Biochemist: What surface does the binder cover on our target, a bacterial polymerase beta nucleotidyltransferase domain-containing protein?

The target sequence: MKKPVSKIVRPSEKERALARLSKRYRLSAFYAFGSRAKDAAALVRRKSGKLARSDRDVDIAVLPDVQVVLSAREKVEISLELEELLGAPRVDLVILPEADPFLALNIVRGELLYANDLDRQARHELYVLRRAGDLIPFKKERIRMIMEEGAR

The starting binder, a 69-residue minibinder: MDIDDLSEAQQRELFVLLLAQIFGEGSGEAPESGEAREAEEREYERLMELTHRSPALKAEARAFIKANQ

Modelled complex:
């Protein structure tokens, strides 16, 4: 077996596919959330494989580029592409800026699958956290980290 | 009307109509109103639900998209 030179430099096949979707549909980031989030993240980072067979949905959220509004046509196309990419029978797609504050918080606390602009992704997460401020008693540990400089 | 209340034949007819509506003339244009936006959202949700219930309809949707690129 050939020893890899560096896995940090070379993105996986699935990461490259997400990059193509990001460019085609002008999407800044992809998240997996919900009960299948860690499985989806592991799959995206691996060289090959499919999600374990399950009748449960895979929840994916996207953060469109600034001022991008996705049409129904684009959402159908993205959803079907993600189902194929993940080998999942069902992907539930959420548009992060359209999510209510509690759902948005769950999304950003999930798994980041891909981002083409880490500054935009990080700023949007901070916006979500600030907007959900009264809901944060359940996430106080993470808020303390962010607010206390040392978590930067 | 709930998709659960439709026969398989009726679901196929709805599927064809939704594909035509979502991918027809003016697809990709911004909705004219909030009401139009909500209608478009409902159409999207119904189409995806049909593909989730039927691998055959999902395959047809993929083929339709590819043929019309």
């Amino acid at each position: 077996m050939k020893k890899p030179v560096s896995k940090i430099v070379r993105p996986s096949e699935k990461e490259r596919a997400l990059a193509r979707l990001s460019k085609r549909y002008r999407l800044s980031a992809f998240y997996a959330f919900g009960s299948r989030a860690k499985d989806a993240a592991a799959l995206v980072r691996r060289k090959s494989g499919k999600l374990a067979r399950s009748d449960r949905d895979v929840d994916i959220a996207v953060l469109p580029d600034v001022q991008v509004v996705l049409s129904a046509r684009e959402k159908v196309e993205i959803s079907l592409e993600l189902e194929e990419l993940l080998g999942a029978p069902r992907v539930d797609l959420v548009i992060l800026p359209e999510a209510d504050p509690f759902l948005a918080l769950n999304i950003v606390r999930g798994e980041l699958l891909y981002a083409n602009d880490l500054d935009r992704q990080a700023r949007h997460e901070l916006y979500v956290l600030r907007r959900a401020g009264d809901l944060i008693p359940f996430k106080k540990e993470r808020i303390r980290m962010i607010m206390e400089e040392g978590a930067r | 009307m709930d998709i659960d209340d439709l026969s398989e034949a009726q679901q196929r007819e709805l599927f064809v109509l939704l594909l035509a509506q979502i991918f027809g003339e003016g697809s990709g244009e911004a909705p004219e109103s909030g009401e139009a936006r909500e209608a478009e959202e409902r159409e999207y949700e119904r189409l995806m639900e049909l593909t989730h219930r039927s691998p055959a309809l999902k395959a047809e949707a993929r083929a339709f998209i590819k043929a019309n690129q």

Structural biologist: Mainly one helix, where the target's Ala72, Val76 and Leu80 lie among charged residues such as Lys75, Glu77 and Glu83, plus a nearby strand bearing Arg90. All structures and binding outcomes here are computed, and none has been measured.

Biochemist: The first design makes the binder replacements E40D, R62L and K66R. Glu40, in helix 2, rests on target Ala72. In helix 3, Arg62 hydrogen-bonds to the backbone of target Leu80, and Lys66 has no steady partner. True or false: predicted binding weakens.

Structural biologist: True. Asp40 still meets Ala72 and Arg66 pairs with target Glu81, but Leu62 can only lean on Leu80. Binder Lys58 also loses its hydrogen bond to the backbone of target Pro89. The lost bonds may be responsible.

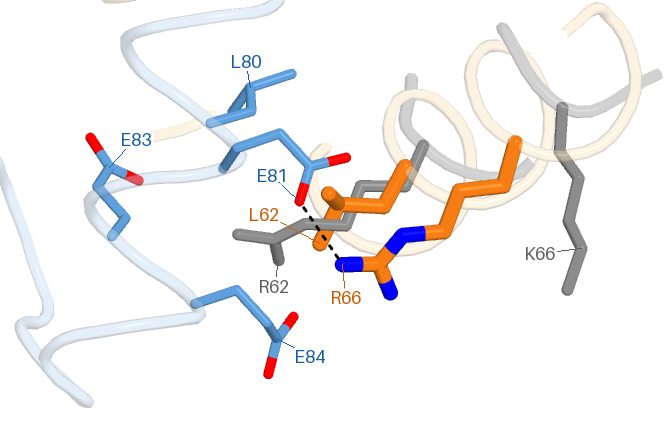
R62L and K66R near target Leu80, Glu81, Glu83 and Glu84, with old side chains gray, new ones orange and target residues blue. Throughout, dashed lines are the polar contacts of just the one model drawn; the text counts only contacts that most of the models share.

Biochemist: Does binding survive just R62L and K66R intact?

Structural biologist: No, it is predicted to weaken. Leu62 touches target Leu80 and Glu84, and the same two backbone bonds disappear, so the loss doesn't require E40D.

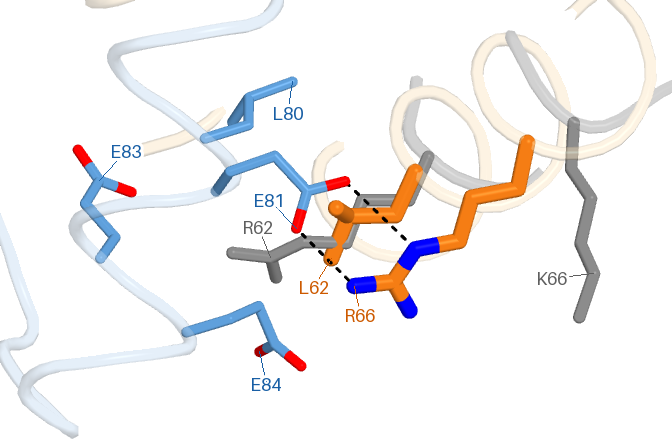
R62L and K66R beside target Leu80, Glu81, Glu83 and Glu84.

Biochemist: Next come S27T and E29T, in the loop after helix 1, with K66R. Ser27 hydrogen-bonds to target Arg73; the other two have no lasting contacts. Keep or drop?

Structural biologist: Keep it; predicted binding improves, making this the current lead. Both threonines merely graze the target, and Arg66 has no stable partner. However, binder Ala30 now settles against target Val69 and Ser71, and binder Arg37 pairs with target Glu98. The loop may sit better, though no single replacement can take credit.

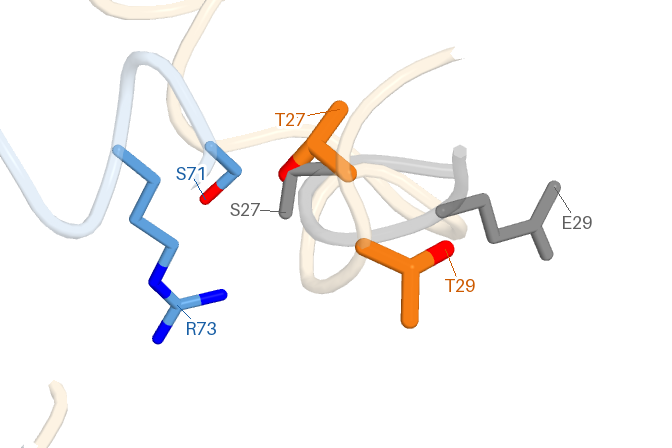
S27T and E29T near target Ser71 and Arg73.

Biochemist: Now E41R, Y44K and E49R, in helix 2. Glu41 and Glu49 form salt bridges with target Lys75 and Arg90, respectively. Tyr44 lies across target Ala72, Lys75 and Val76 and hydrogen-bonds to Ser79. True or false: this binds less tightly than the current lead.

Structural biologist: True, far less in the prediction, and no reliable placement emerges. Putting three positive side chains opposite positive target residues, while removing an aromatic ring, probably spoils the fit.

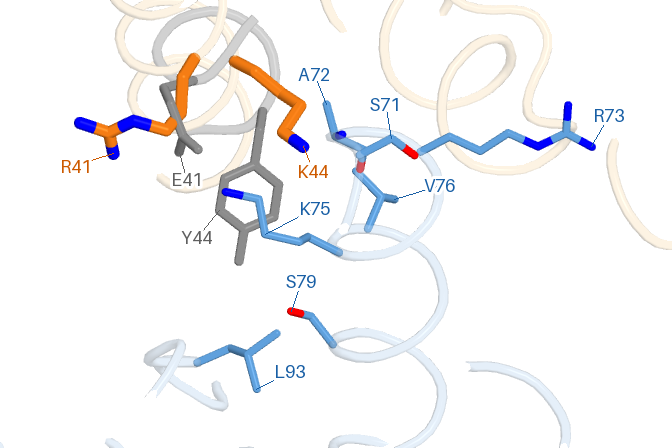
Y44K and E41R laid onto the earlier pose, near target residues including Lys75, Val76 and Ser79.

Biochemist: Does binding survive I22L, E40V and I65N? Ile22, in helix 1, contacts target Ala72, Arg73 and Val76. Glu40 now hydrogen-bonds to Ala72's backbone, and Ile65, in helix 3, rests on target Glu77.

Structural biologist: No, predicted binding falls sharply, with no trustworthy pose. Valine's side chain can't hydrogen-bond, asparagine offers less nonpolar surface, and leucine branches differently. Any of these could contribute.

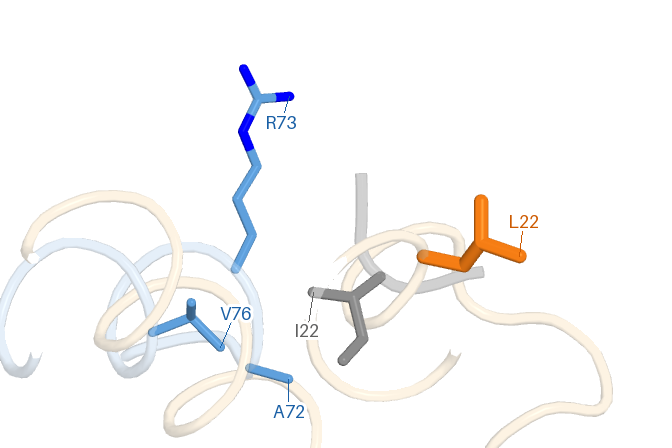
I22L laid onto the earlier pose, with target Ala72, Arg73 and Val76.

Biochemist: Would you keep G28A with R62L? Loop residue Gly28 skims target Ser71 and Glu74, while Arg62 now has a salt bridge to target Glu84 besides its Leu80 bond.

Structural biologist: Drop it; predicted binding suffers. Ala28 hardly reaches Ser71, and Leu62 gives up both polar interactions, the likelier cause.

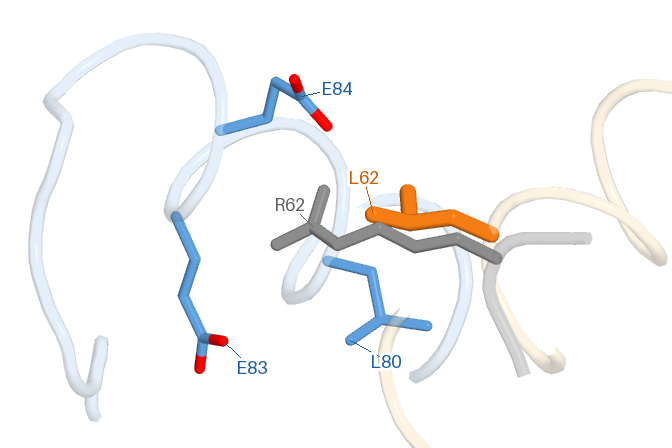
R62L with target Leu80, Glu83 and Glu84.

Biochemist: Then R62L alone. True or false: it binds less tightly than the current lead.

Structural biologist: True, and the predicted loss is large. Leucine touches Leu80 and Glu84 but bonds to neither. Lys58 lets go of Pro89, as in every R62L design, and the Ala30–Ser71 and Arg37–Glu98 contacts vanish. Arginine's long, positive side chain seems to suit this acidic end of the target helix.

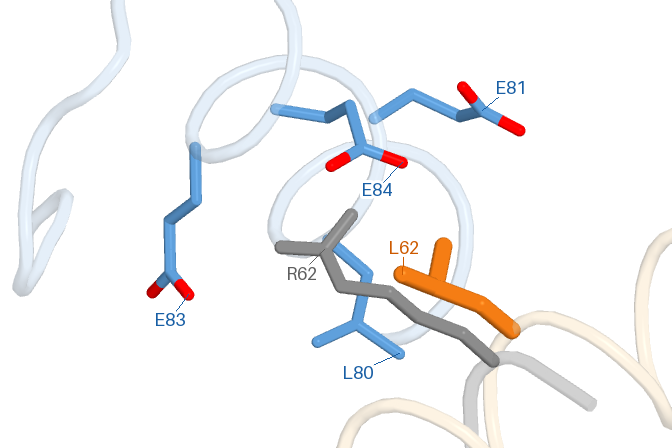
R62L with target Leu80, Glu81, Glu83 and Glu84.

Biochemist: Does binding survive G28A with E45L? Glu45, in helix 2, has no regular contact with the target.

Structural biologist: Yes, and it is predicted to improve, so this becomes the current lead. Ala28 still only skims Ser71 and Glu74, and Leu45 finds no partner, so contacts don't explain it. Alanine might stiffen the loop, or leucine steady the helix.

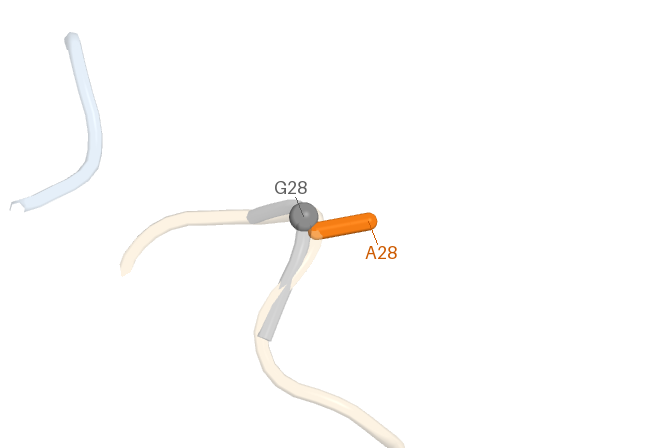
G28A, with no target residue close enough to draw.

Biochemist: Keep or drop H52R? His52, in helix 2, hydrogen-bonds to target Glu83 and lies against Arg90.

Structural biologist: Drop it; predicted binding suffers badly. Arg52 gains a salt bridge to target Asp92 and a hydrogen bond to Val91's backbone, but leaves Glu83 and puts positive charge beside Arg90. The compact, largely neutral histidine probably fits better.

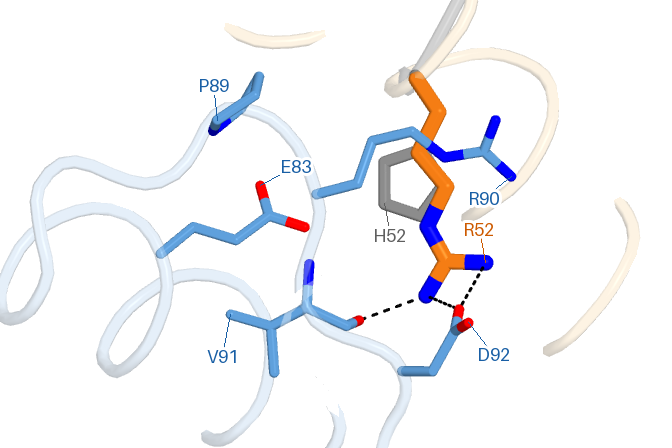
H52R with target Glu83, Pro89, Arg90, Val91 and Asp92.

Biochemist: Take L47I, where helix 2's Leu47 presses on target Val76. True or false: predicted binding weakens.

Structural biologist: True. Ile47 scarcely reaches Val76, and a new backbone hydrogen bond from binder Thr27 to target Ser71 doesn't compensate. Branching nearer the backbone probably puts the bulk in the wrong place.

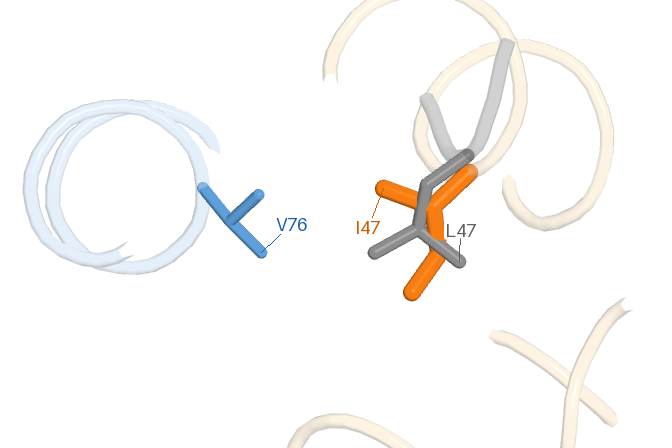
L47I with target Val76.

Biochemist: Does binding survive E40D, E41N and H52R, which alter the contacts with target Ala72, Lys75, and Glu83 and Arg90?

Structural biologist: No, it is predicted to weaken greatly. Asp40 keeps the backbone bond, Asn41 turns a salt bridge into a hydrogen bond, and Arg52 sits as before. H52R could account for the loss by itself, so the others are hard to judge.

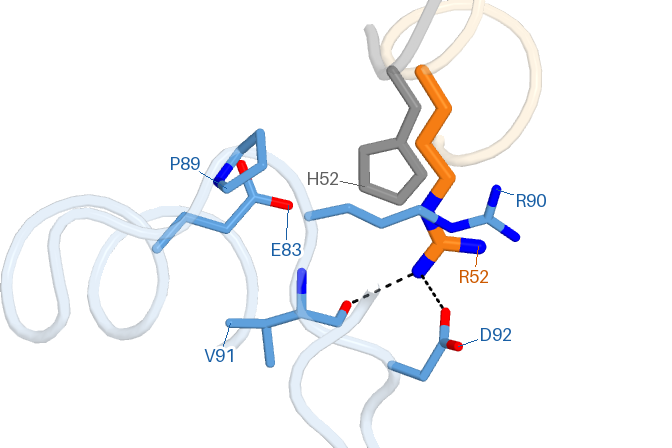
H52R with target Glu83, Pro89, Arg90, Val91 and Asp92.

Biochemist: Would you keep Y44M, which replaces the tyrosine spanning target Ala72, Lys75, Val76 and Ser79?

Structural biologist: Drop it; the modelled loss is large. Methionine touches the first three but loses the hydrogen bond to Ser79, and the Ala30–Ser71 contact and Glu40's backbone bond go too. Tyrosine's rigid ring and hydroxyl may hold this whole region in place.

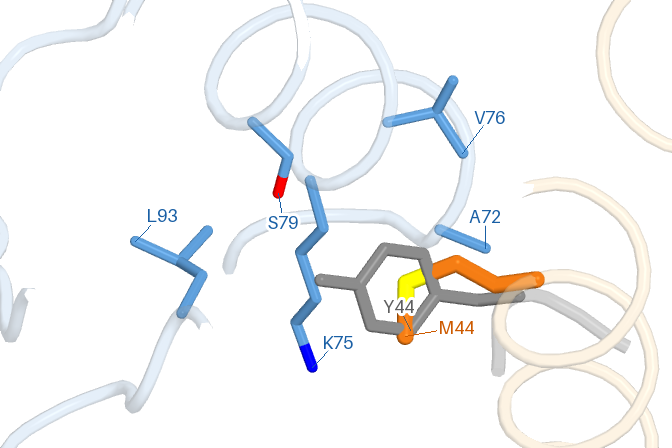
Y44M with target Ala72, Lys75, Val76, Ser79 and Leu93.

Biochemist: Y44S and R62Q change that tyrosine and the arginine bonded to target Leu80. True or false: this binds less tightly than the current lead.

Structural biologist: True, far less by prediction, with no dependable pose. Serine has a hydroxyl but presumably too little reach or bulk, and glutamine lacks arginine's charge. Their effects can't be separated.

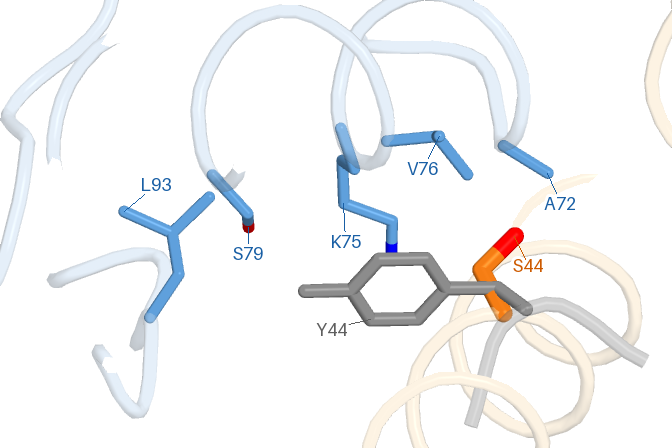
Y44S laid onto the earlier pose, with target Ala72, Lys75, Val76, Ser79 and Leu93.

Biochemist: Does binding survive A30T, E40V and Q69K? Ala30 nestles against target Val69 and Ser71, Glu40 bonds to Ala72, and the binder's terminal Gln69 brushes target Arg24.

Structural biologist: No, it is expected to weaken. Thr30 keeps only Val69, and Val40 loses the hydrogen bond. Lys69 pairs with target Glu77 but sits near the like-charged Arg24. The losses apparently outweigh that new salt bridge.

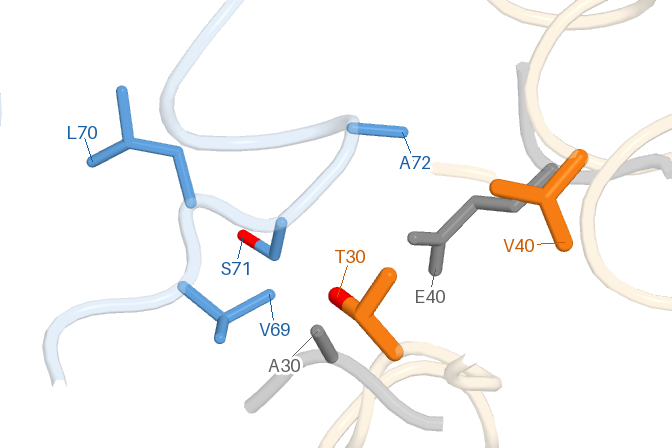
A30T and E40V with target Val69, Leu70, Ser71 and Ala72.

Biochemist: Keep or drop T27S, A28G and H52R? That restores two loop residues at positions that lightly touch target Ser71, and replaces the histidine at Glu83.

Structural biologist: Drop it; predicted binding is much weaker. Ser27 and Gly28 make only glancing contacts, and Ala30 leaves Ser71. Arg52 now pairs with both Glu83 and Asp92, so reaching Glu83 is apparently not enough, although the loop changes may share the blame.

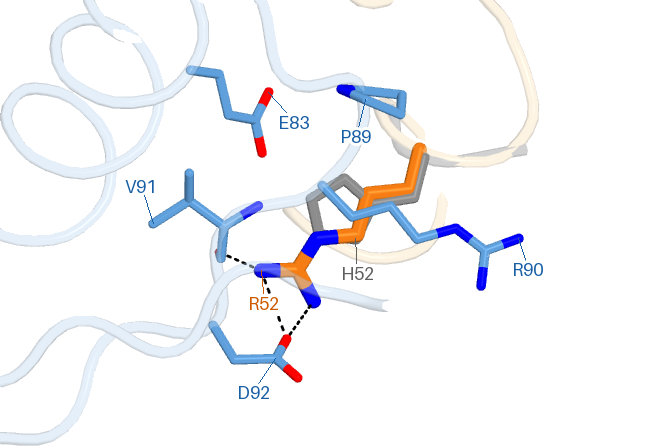
H52R with target Glu83, Pro89, Arg90, Val91 and Asp92.

Biochemist: E40L, R62Y and I65V replace the residues meeting target Ala72, Leu80 and Glu77. True or false: predicted binding weakens.

Structural biologist: True, severely. The binder adopts a different pose, in which none of the three holds a contact. Removing hydrogen bonds at both ends of the target helix may unseat it.

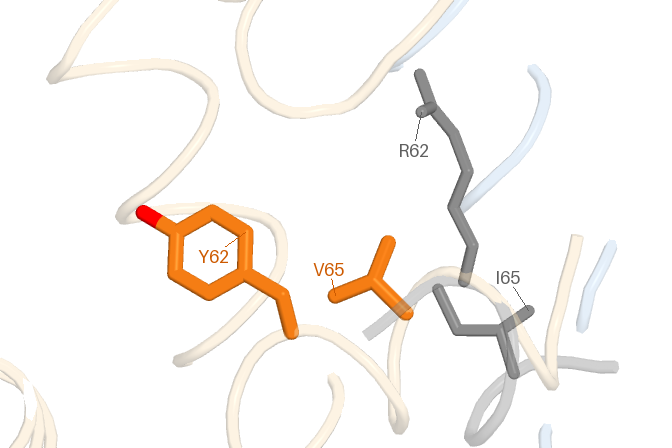
R62Y and I65V, with the old binder laid onto the new pose and no target residue close enough to draw.

Biochemist: Does binding survive E43N? Glu43, in helix 2, has no steady target partner.

Structural biologist: Yes, and the prediction improves, giving a new current lead. Asn43 has no partner either, though binder Ile22 regains contact with target Val76. The benefit is probably indirect, perhaps a small shift in how the helices sit.

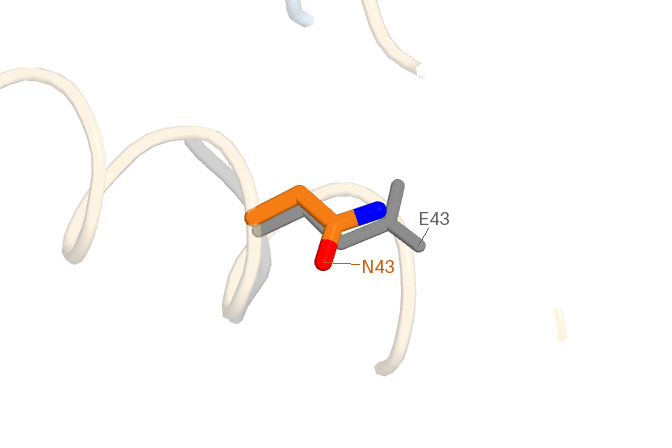
E43N, with no target residue close enough to draw.

Biochemist: Keep or drop A30I, E49D and R66L? Ala30 meets target Val69 and Ser71, Glu49 pairs with target Arg90, and Arg66 now pairs with target Glu84.

Structural biologist: Drop it; predicted binding suffers. Ile30 makes only faint contact, both salt bridges disappear, and Glu40 loses its backbone bond. Aspartate is probably too short and isoleucine too bulky, while leucine has no charge, but none is isolated here.

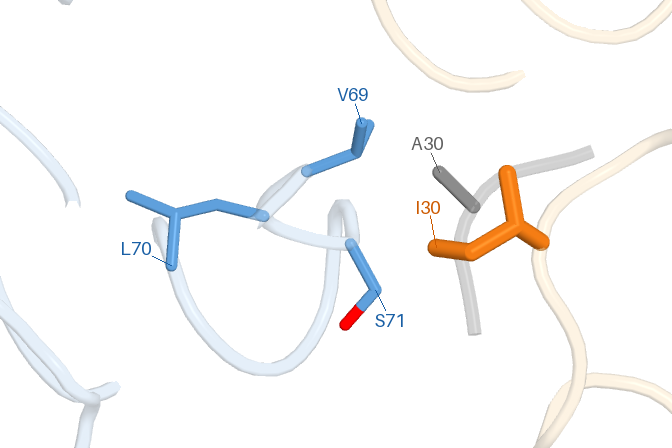
A30I with target Val69, Leu70 and Ser71.

Biochemist: Which design is best overall?

Structural biologist: The one carrying S27T, G28A, E29T, E43N, E45L and K66R. It is predicted to bind far better than the start, with a confidently modelled interface.

Its sequence: MDIDDLSEAQQRELFVLLLAQIFGEGTATAPESGEAREAEERNYLRLMELTHRSPALKAEARAFIRANQ

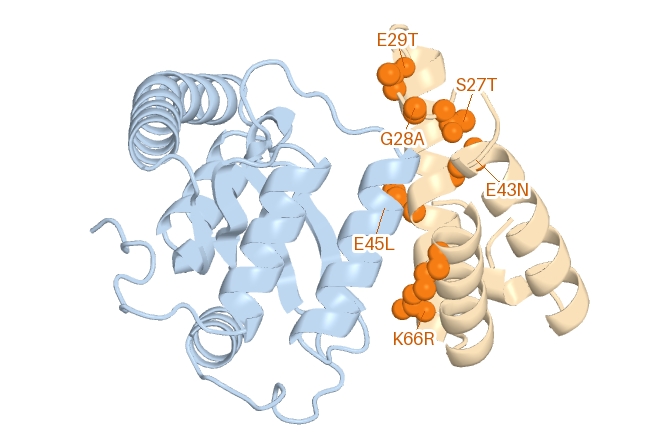
The final complex, with the target pale blue, the binder pale orange and side chains that differ from the start as orange spheres.

Biochemist: So what does this target want from a binder?

Structural biologist: The predictions favor nonpolar cover around target Ala72, Val76 and Leu80, supplied by binder Ile22, Phe23, Leu47 and Met48, with Tyr44 adding a ring and a hydrogen bond to Ser79. Around that they favor matched charges: binder Glu41 and Glu49 facing target Lys75 and Arg90, and binder Lys58, Arg62 and Arg66 facing target Glu83 and Glu84. Compact His52 belongs between target Glu83 and Arg90.

Single replacements give the firmest support, and they argue against methionine at 44, isoleucine at 47, arginine at 52 and leucine at 62. Combined replacements suggest, less surely, keeping position 30 small and an acid at 40, and avoiding charge reversals at 41 and 49. The predicted gains all come from positions with little or no direct contact, so preserve the central contacts and vary their surroundings.